# Mutating an antibody Fv against a DUF2190 domain-containing protein

Our target is a bacterial DUF2190 domain-containing protein: MSLNNKNYAPIQTITIKATEDIPAFRFVNFAGALCGDGLKSLGATDNLCNDGDFCAVTTIGIVLVEASASISLGADVKSDVGGMAANASLGEYTNGHALDDGVAGDLIRVLLTT

Our starting Fv, numbered sequentially along each chain, is: VH: QVQLVQSGAEVKKPGSSVKVSCKASGGIYDSNGISWVRQAPGQGLEWMGWINIMLGIPNYAQKFQGRVIITADESSNTAYMELNSLKSEDTAVYYCAKATGRYPDDYSDDYIYAFNIWGQGTMVTVSS VL: DIVLTQTPLSLPVSLGDQASISCRSSQSLVASNGNTFLHWYLQKPGQSPKLLIYKASNRFSGVPDRFSGSGSGTDFTLKISRVEAEDLGVYFCSQDKSSPQYTFGAGTKLELK

The structures and binding effects here, however plausible, are computed predictions and not measurements.

## Heavy-chain p.Asn32Asp + p.Tyr113Phe

We begin with heavy-chain p.Asn32Asp + p.Tyr113Phe. Asn32, in CDR-H1, rests against target Asp106. Tyr113, in CDR-H3, contacts target Ser72 and hydrogen-bonds to Asp101 and, through its backbone, Ser70.

Predicted binding goes down, so the starting design remains our baseline. No reliable pose emerges. Losing the hydroxyl could hurt, as could placing an acid beside target Asp106, but we cannot separate the two.

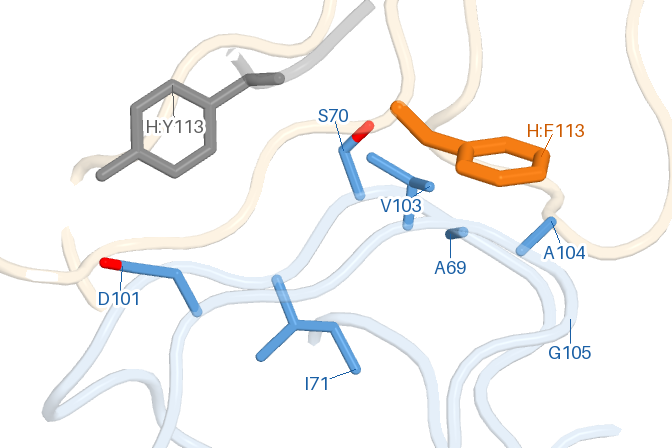
Heavy-chain p.Tyr113Phe is overlaid on the earlier pose near target Ser70 and Asp101, with the old side chain gray, the new orange and the target blue. In every panel, a dashed line is a polar contact in that particular model; some don't hold up in repeat predictions, and the text doesn't count them.

## Heavy-chain p.Asn52Lys

In CDR-H2, heavy-chain Asn52 hydrogen-bonds to the backbone of target Gly105. The mutation p.Asn52Lys is expected to lower affinity, and we leave it behind. This complex is also too uncertain to read, though a long, charged lysine plausibly cannot reproduce that bond.

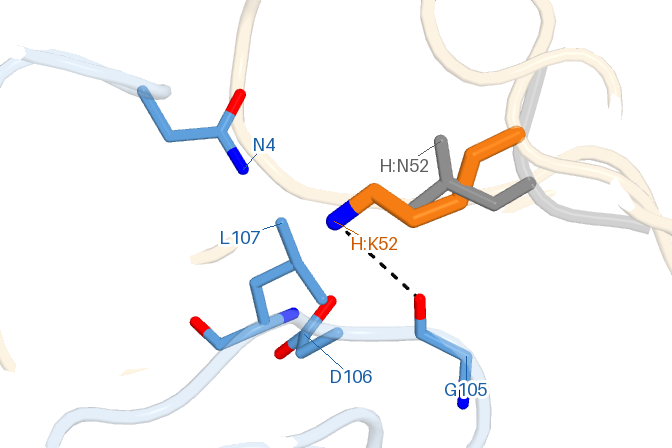
Heavy-chain p.Asn52Lys appears with target Gly105, Asp106 and Leu107.

## Light-chain p.Gln101Pro

Light-chain Gln101, in CDR-L3, has no lasting contact with the target. The predicted affinity conferred by p.Gln101Pro far exceeds that of the baseline, and we carry it forward.

Proline settles against target Ser68 and Ala69, and its ring may also stiffen the loop. That apparently outweighs two losses: heavy-chain Leu55 leaves target Phe25, and heavy-chain Tyr111 stops hydrogen-bonding to target Asp106.

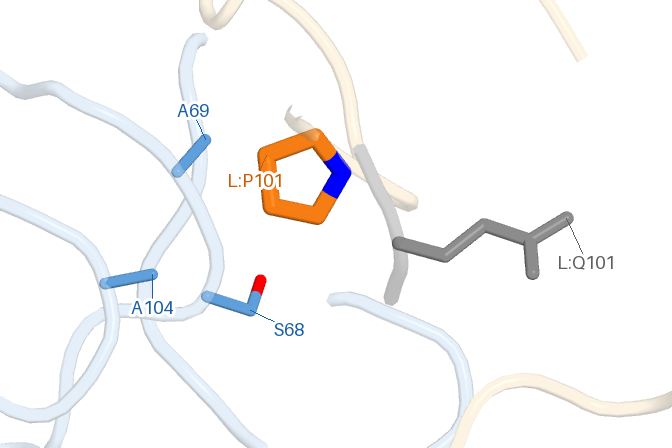
Light-chain p.Gln101Pro is shown with target Ser68 and Ala69.

## Heavy-chain p.Gly33Ala + light-chain p.Ala31Asp

This step combines heavy-chain p.Gly33Ala + light-chain p.Ala31Asp. The glycine, in CDR-H1, grazes target Ala104 and Asp106, while the alanine, in CDR-L1, grazes target Asn87. The variant is modelled to bind more tightly than the baseline, and replaces it.

Heavy-chain Ala33 now meets target Gly105, and light-chain Asp31 hydrogen-bonds to target Ser72. Among other shifts, heavy-chain Trp50 gains a hydrogen bond to target Glu66. The added methyl, the added polar group or both could be responsible.

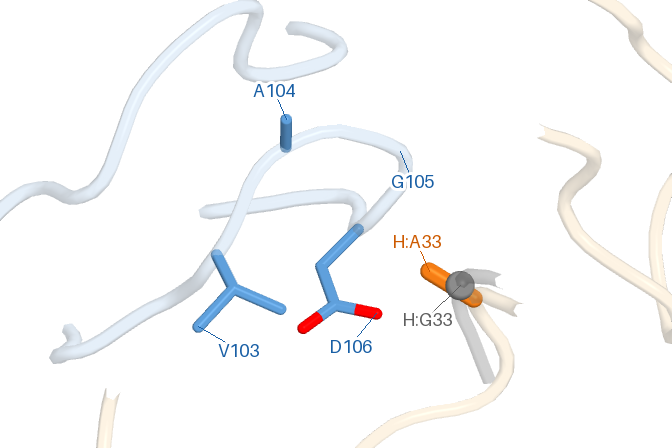
Heavy-chain p.Gly33Ala appears with target Ala104, Gly105 and Asp106.

## Light-chain p.Ser98Thr

Light-chain Ser98, in CDR-L3, only brushes target Ala69. We evaluate p.Ser98Thr, and this binder is predicted to bind more strongly, so it becomes the baseline.

Threonine touches target Ser68 and Ala69 lightly, while light-chain Tyr102 loses a hydrogen bond to target Ala104. These contacts do not explain the gain.

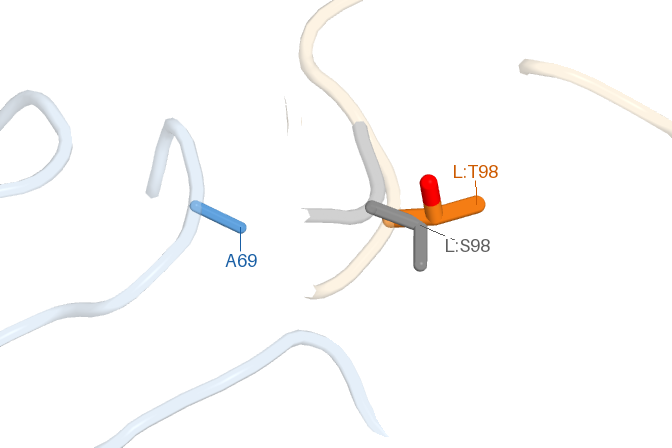
Light-chain p.Ser98Thr is drawn beside target Ala69.

## Light-chain p.Pro100Arg

Nearby, light-chain Pro100 just reaches target Ser68. Relative to the baseline, p.Pro100Arg makes a roughly equivalent binder in the predictions, and is not kept.

Arginine lies against target Ser68 and forms a salt bridge with Asp80. Perhaps losing proline's rigidity offsets the new contacts.

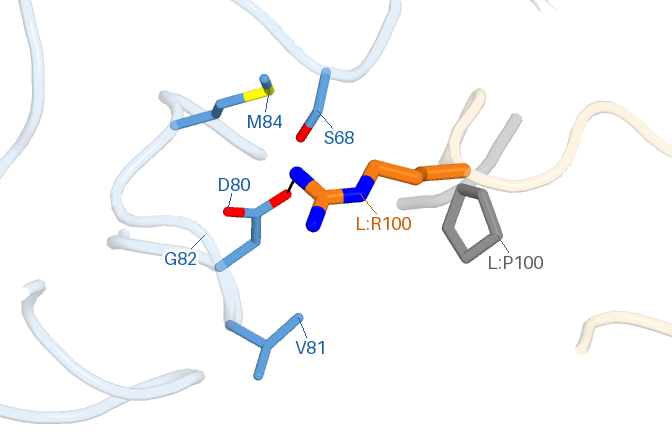
Light-chain p.Pro100Arg appears with target Ser68 and Asp80.

## Heavy-chain p.Asp30Leu

Heavy-chain Asp30, in CDR-H1, has no consistent partner on the target. With p.Asp30Leu, predicted binding stays about level, and the baseline stands. Leucine finds no partner either, which probably explains why the change in chemistry matters so little.

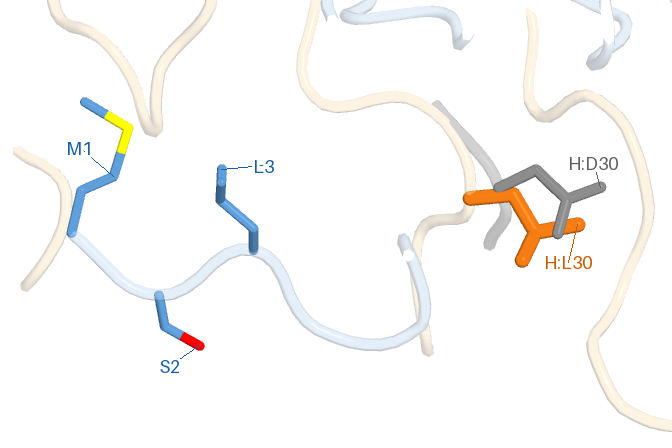
Heavy-chain p.Asp30Leu is shown with target Met1, Ser2 and Leu3.

## Light-chain p.Asp96Glu

Light-chain Asp96, in CDR-L3, sits against target Ser70 and hydrogen-bonds to it through both backbone and side chain. The mutation p.Asp96Glu is expected to leave affinity essentially intact. Glutamate preserves those interactions, suggesting room for a longer acid, but the baseline keeps aspartate.

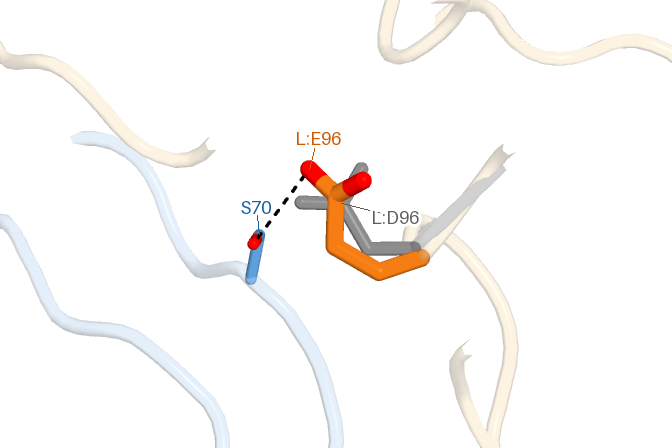
Light-chain p.Asp96Glu is drawn beside target Ser70.

## Heavy-chain p.Tyr113Val + light-chain p.Asp31Leu

Now take heavy-chain p.Tyr113Val + light-chain p.Asp31Leu. The tyrosine spans target Ser70, Ser72, Asp101 and Val103, hydrogen-bonding to Asp101. The aspartate hydrogen-bonds to target Ser72. The pair's computed affinity trails the baseline's by a wide margin, and we drop both.

Valine reaches only target Val103, while leucine touches target Ser72 and Asn87 without a hydrogen bond. Both sites trade polar bonding for hydrocarbon, so either could contribute.

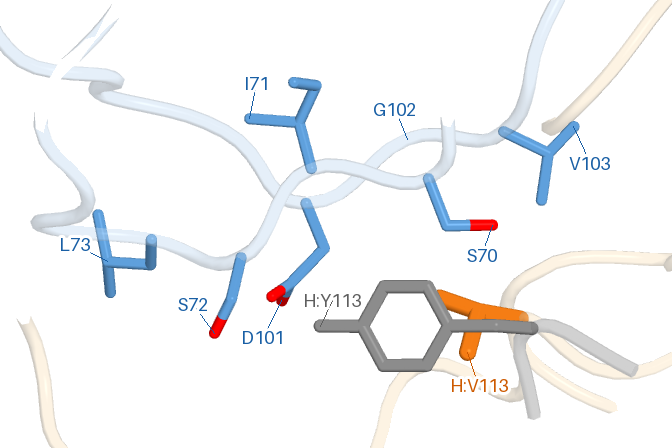
Heavy-chain p.Tyr113Val appears with target Ser70, Ser72, Asp101 and Val103.

## Light-chain p.Asp96Thr

We return to light-chain Asp96, the partner of target Ser70. The p.Asp96Thr variant is predicted to bind about as tightly as the baseline, which stays. Threonine still hydrogen-bonds to that serine through backbone and side chain, so a negative charge seems dispensable here.

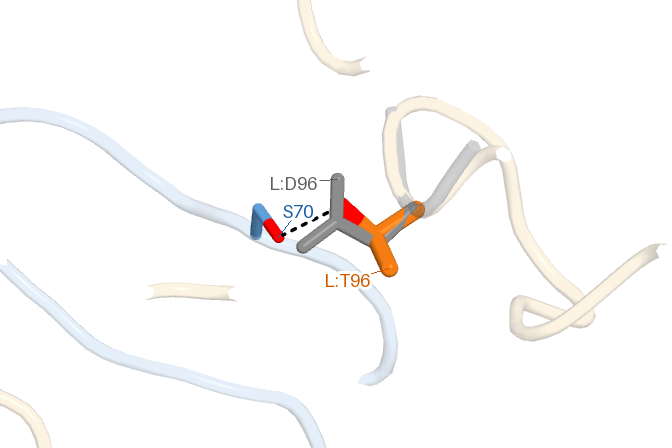
Light-chain p.Asp96Thr is shown with target Ser70.

## Heavy-chain p.Asn52Gln

Heavy-chain Asn52 still hydrogen-bonds to the backbone of target Gly105. We evaluate p.Asn52Gln, and the binder is modelled to bind more weakly, so asparagine stays.

Glutamine touches that glycine but loses the bond. Taken with the lysine result, this suggests that the site needs a short side chain to position its hydrogen-bonding group.

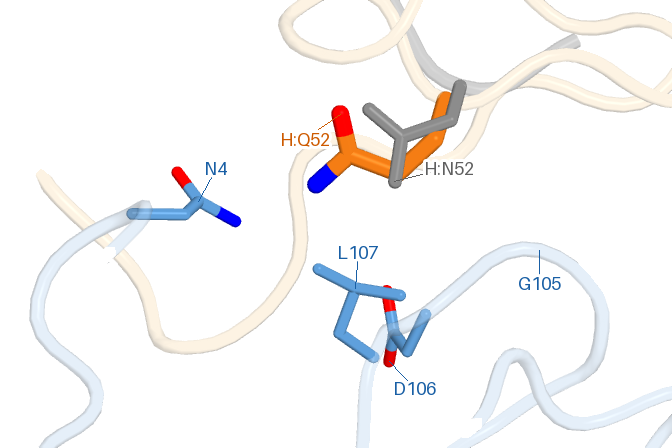
Heavy-chain p.Asn52Gln appears with target Gly105, Asp106 and Leu107.

## Heavy-chain p.Tyr113Leu + light-chain p.Ser99Lys

Next comes heavy-chain p.Tyr113Leu + light-chain p.Ser99Lys. The tyrosine covers its patch around target Asp101, and the serine, in CDR-L3, hydrogen-bonds to target Ser68 and Asp80. Relative to the baseline, the pair makes a far poorer predicted binder and is discarded.

Leucine contacts only target Gly102 and Val103. Lysine exchanges the serine's bonds for a salt bridge to target Asp80. Light-chain Asp31, Asn33 and Asn35 all lose their hydrogen bonds to target Ser72, so the disruption seems to spread, though we cannot assign it to one mutation.

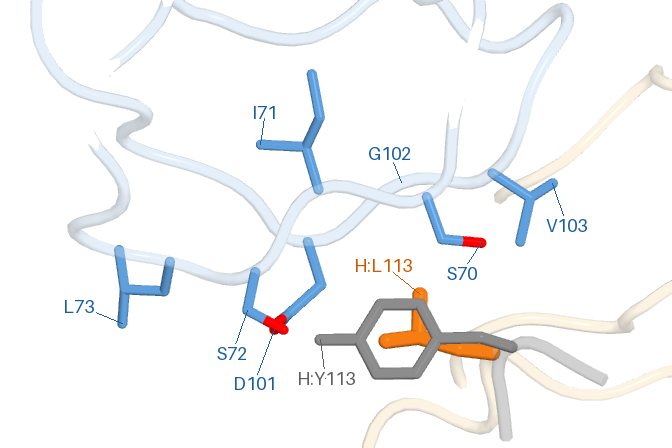
Heavy-chain p.Tyr113Leu is drawn with target Asp101, Gly102 and Val103.

## Heavy-chain p.Ile57Glu + light-chain p.Asp96Ile

This step pairs heavy-chain p.Ile57Glu + light-chain p.Asp96Ile. Ile57, in CDR-H2, skims target Arg26 and Glu66, while the aspartate holds target Ser70. Predicted binding goes down, and neither is kept.

The glutamate still only skims its neighbors. Light-chain Ile96 bonds to target Ser70 through backbone alone, and heavy-chain Arg102 loses its salt bridge to target Asp101. Those polar losses may matter, but neither mutation is tested alone.

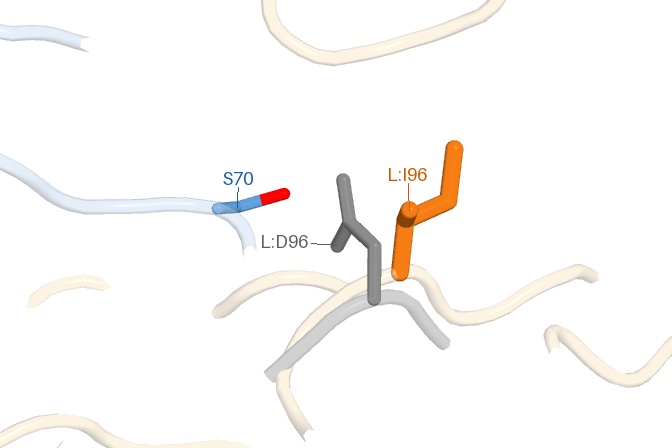
Light-chain p.Asp96Ile appears beside target Ser70.

## Light-chain p.Asp96Asn

Light-chain p.Asp96Asn turns the acid facing target Ser70 into an amide. It is expected to lower affinity, so the baseline holds.

Asparagine keeps backbone and side-chain hydrogen bonds to that serine. The contacts do not explain the drop, and neither does charge alone, since neutral threonine is tolerated.

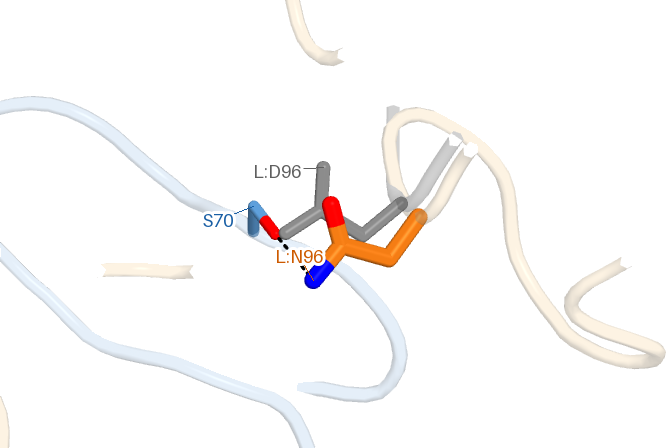
Light-chain p.Asp96Asn is shown with target Ser70.

## Light-chain p.Asn33His

In CDR-L1, light-chain Asn33 hydrogen-bonds to target Ser72 and the Leu73 backbone, and lies against Gly74. The predicted affinity with p.Asn33His roughly equals the baseline's, and we keep asparagine.

Histidine retains only the glycine contact, while light-chain Asn35 gains packing against target Ser72, possibly compensating.

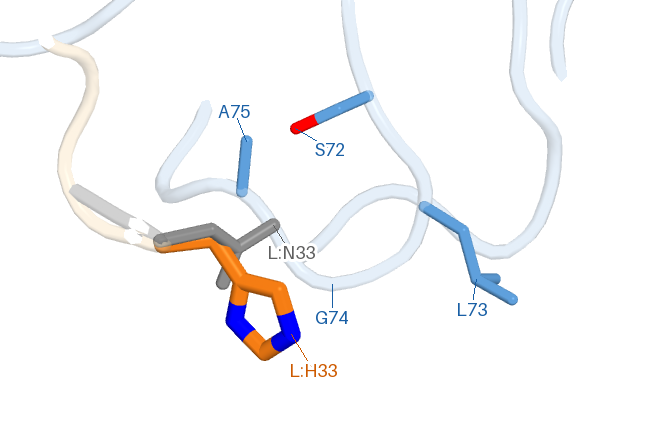
Light-chain p.Asn33His appears with target Ser72, Leu73 and Gly74.

## Heavy-chain p.Ala33Thr + light-chain p.Ser32Ala

Consider heavy-chain p.Ala33Thr + light-chain p.Ser32Ala. The original alanine contacts target Gly105, and the serine, in CDR-L1, hydrogen-bonds to the backbone of target Asp76. This variant is computed to bind about as tightly as the baseline, and is not adopted.

Threonine adds hydrogen bonds to target Asp106 and the Ala104 backbone, while light-chain Ala32 loses the serine's bond. A gain and a loss may be cancelling.

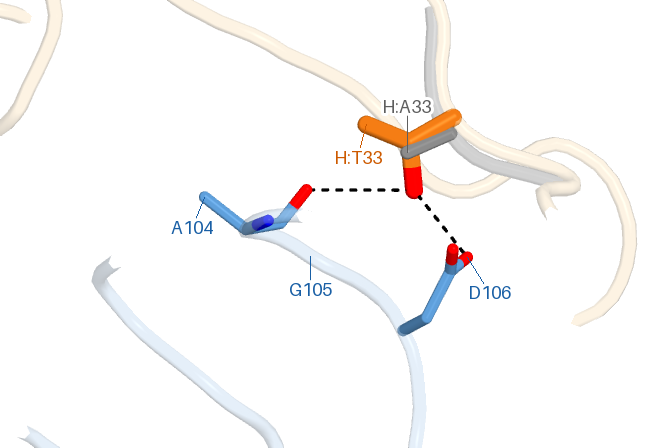
Heavy-chain p.Ala33Thr is drawn with target Ala104, Gly105 and Asp106.

## Light-chain p.Lys97Gly

Light-chain Lys97, in CDR-L3, hydrogen-bonds to target Asn87 through its backbone and to target Ser89 through its side chain. We evaluate p.Lys97Gly, and predicted binding is weaker, so lysine stays.

Glycine keeps only the backbone bond. The missing side-chain bond or a floppier loop could account for the decline.

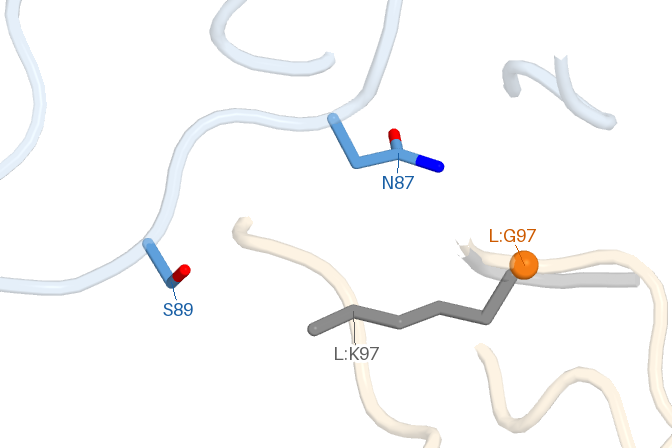
Light-chain p.Lys97Gly appears with target Asn87 and Ser89.

## Heavy-chain p.Gly33Ala + light-chain p.Ala31Asp + p.Ser98Thr + p.Gln101Pro

Our best design carries these four mutations. It has a confidently modelled interface and is predicted to bind far better than the start.

Its sequence is: VH: QVQLVQSGAEVKKPGSSVKVSCKASGGIYDSNAISWVRQAPGQGLEWMGWINIMLGIPNYAQKFQGRVIITADESSNTAYMELNSLKSEDTAVYYCAKATGRYPDDYSDDYIYAFNIWGQGTMVTVSS VL: DIVLTQTPLSLPVSLGDQASISCRSSQSLVDSNGNTFLHWYLQKPGQSPKLLIYKASNRFSGVPDRFSGSGSGTDFTLKISRVEAEDLGVYFCSQDKTSPPYTFGAGTKLELK

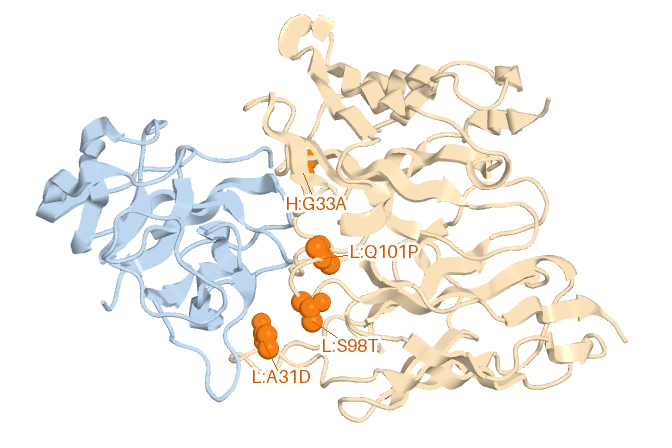
The final complex shows the target in pale blue and the binder in pale orange, with mutated side chains as orange spheres.

So what does this target want? The predictions favor a binder that grips target Ser68 to Ser72 and Asp101 to Asp106 together. On the light chain, the clearest gains come from Pro101 against target Ser68 and Ala69, and from Thr98, whose benefit is unexplained. Lys97 is preferred over glycine. Position 96 accepts aspartate, glutamate or threonine, all hydrogen-bonding to target Ser70, yet disfavors asparagine. Light-chain Asp31 and heavy-chain Ala33 are favored as a pair.

On the heavy chain, the predictions favor the short amide of Asn52 at the target Gly105 backbone. They also point to the ring and hydroxyl of Tyr113 at target Asp101, although each replacement there comes with a second mutation. They advise against lengthening the former or trimming the latter, and against assuming that an extra salt bridge or hydrogen bond will raise affinity.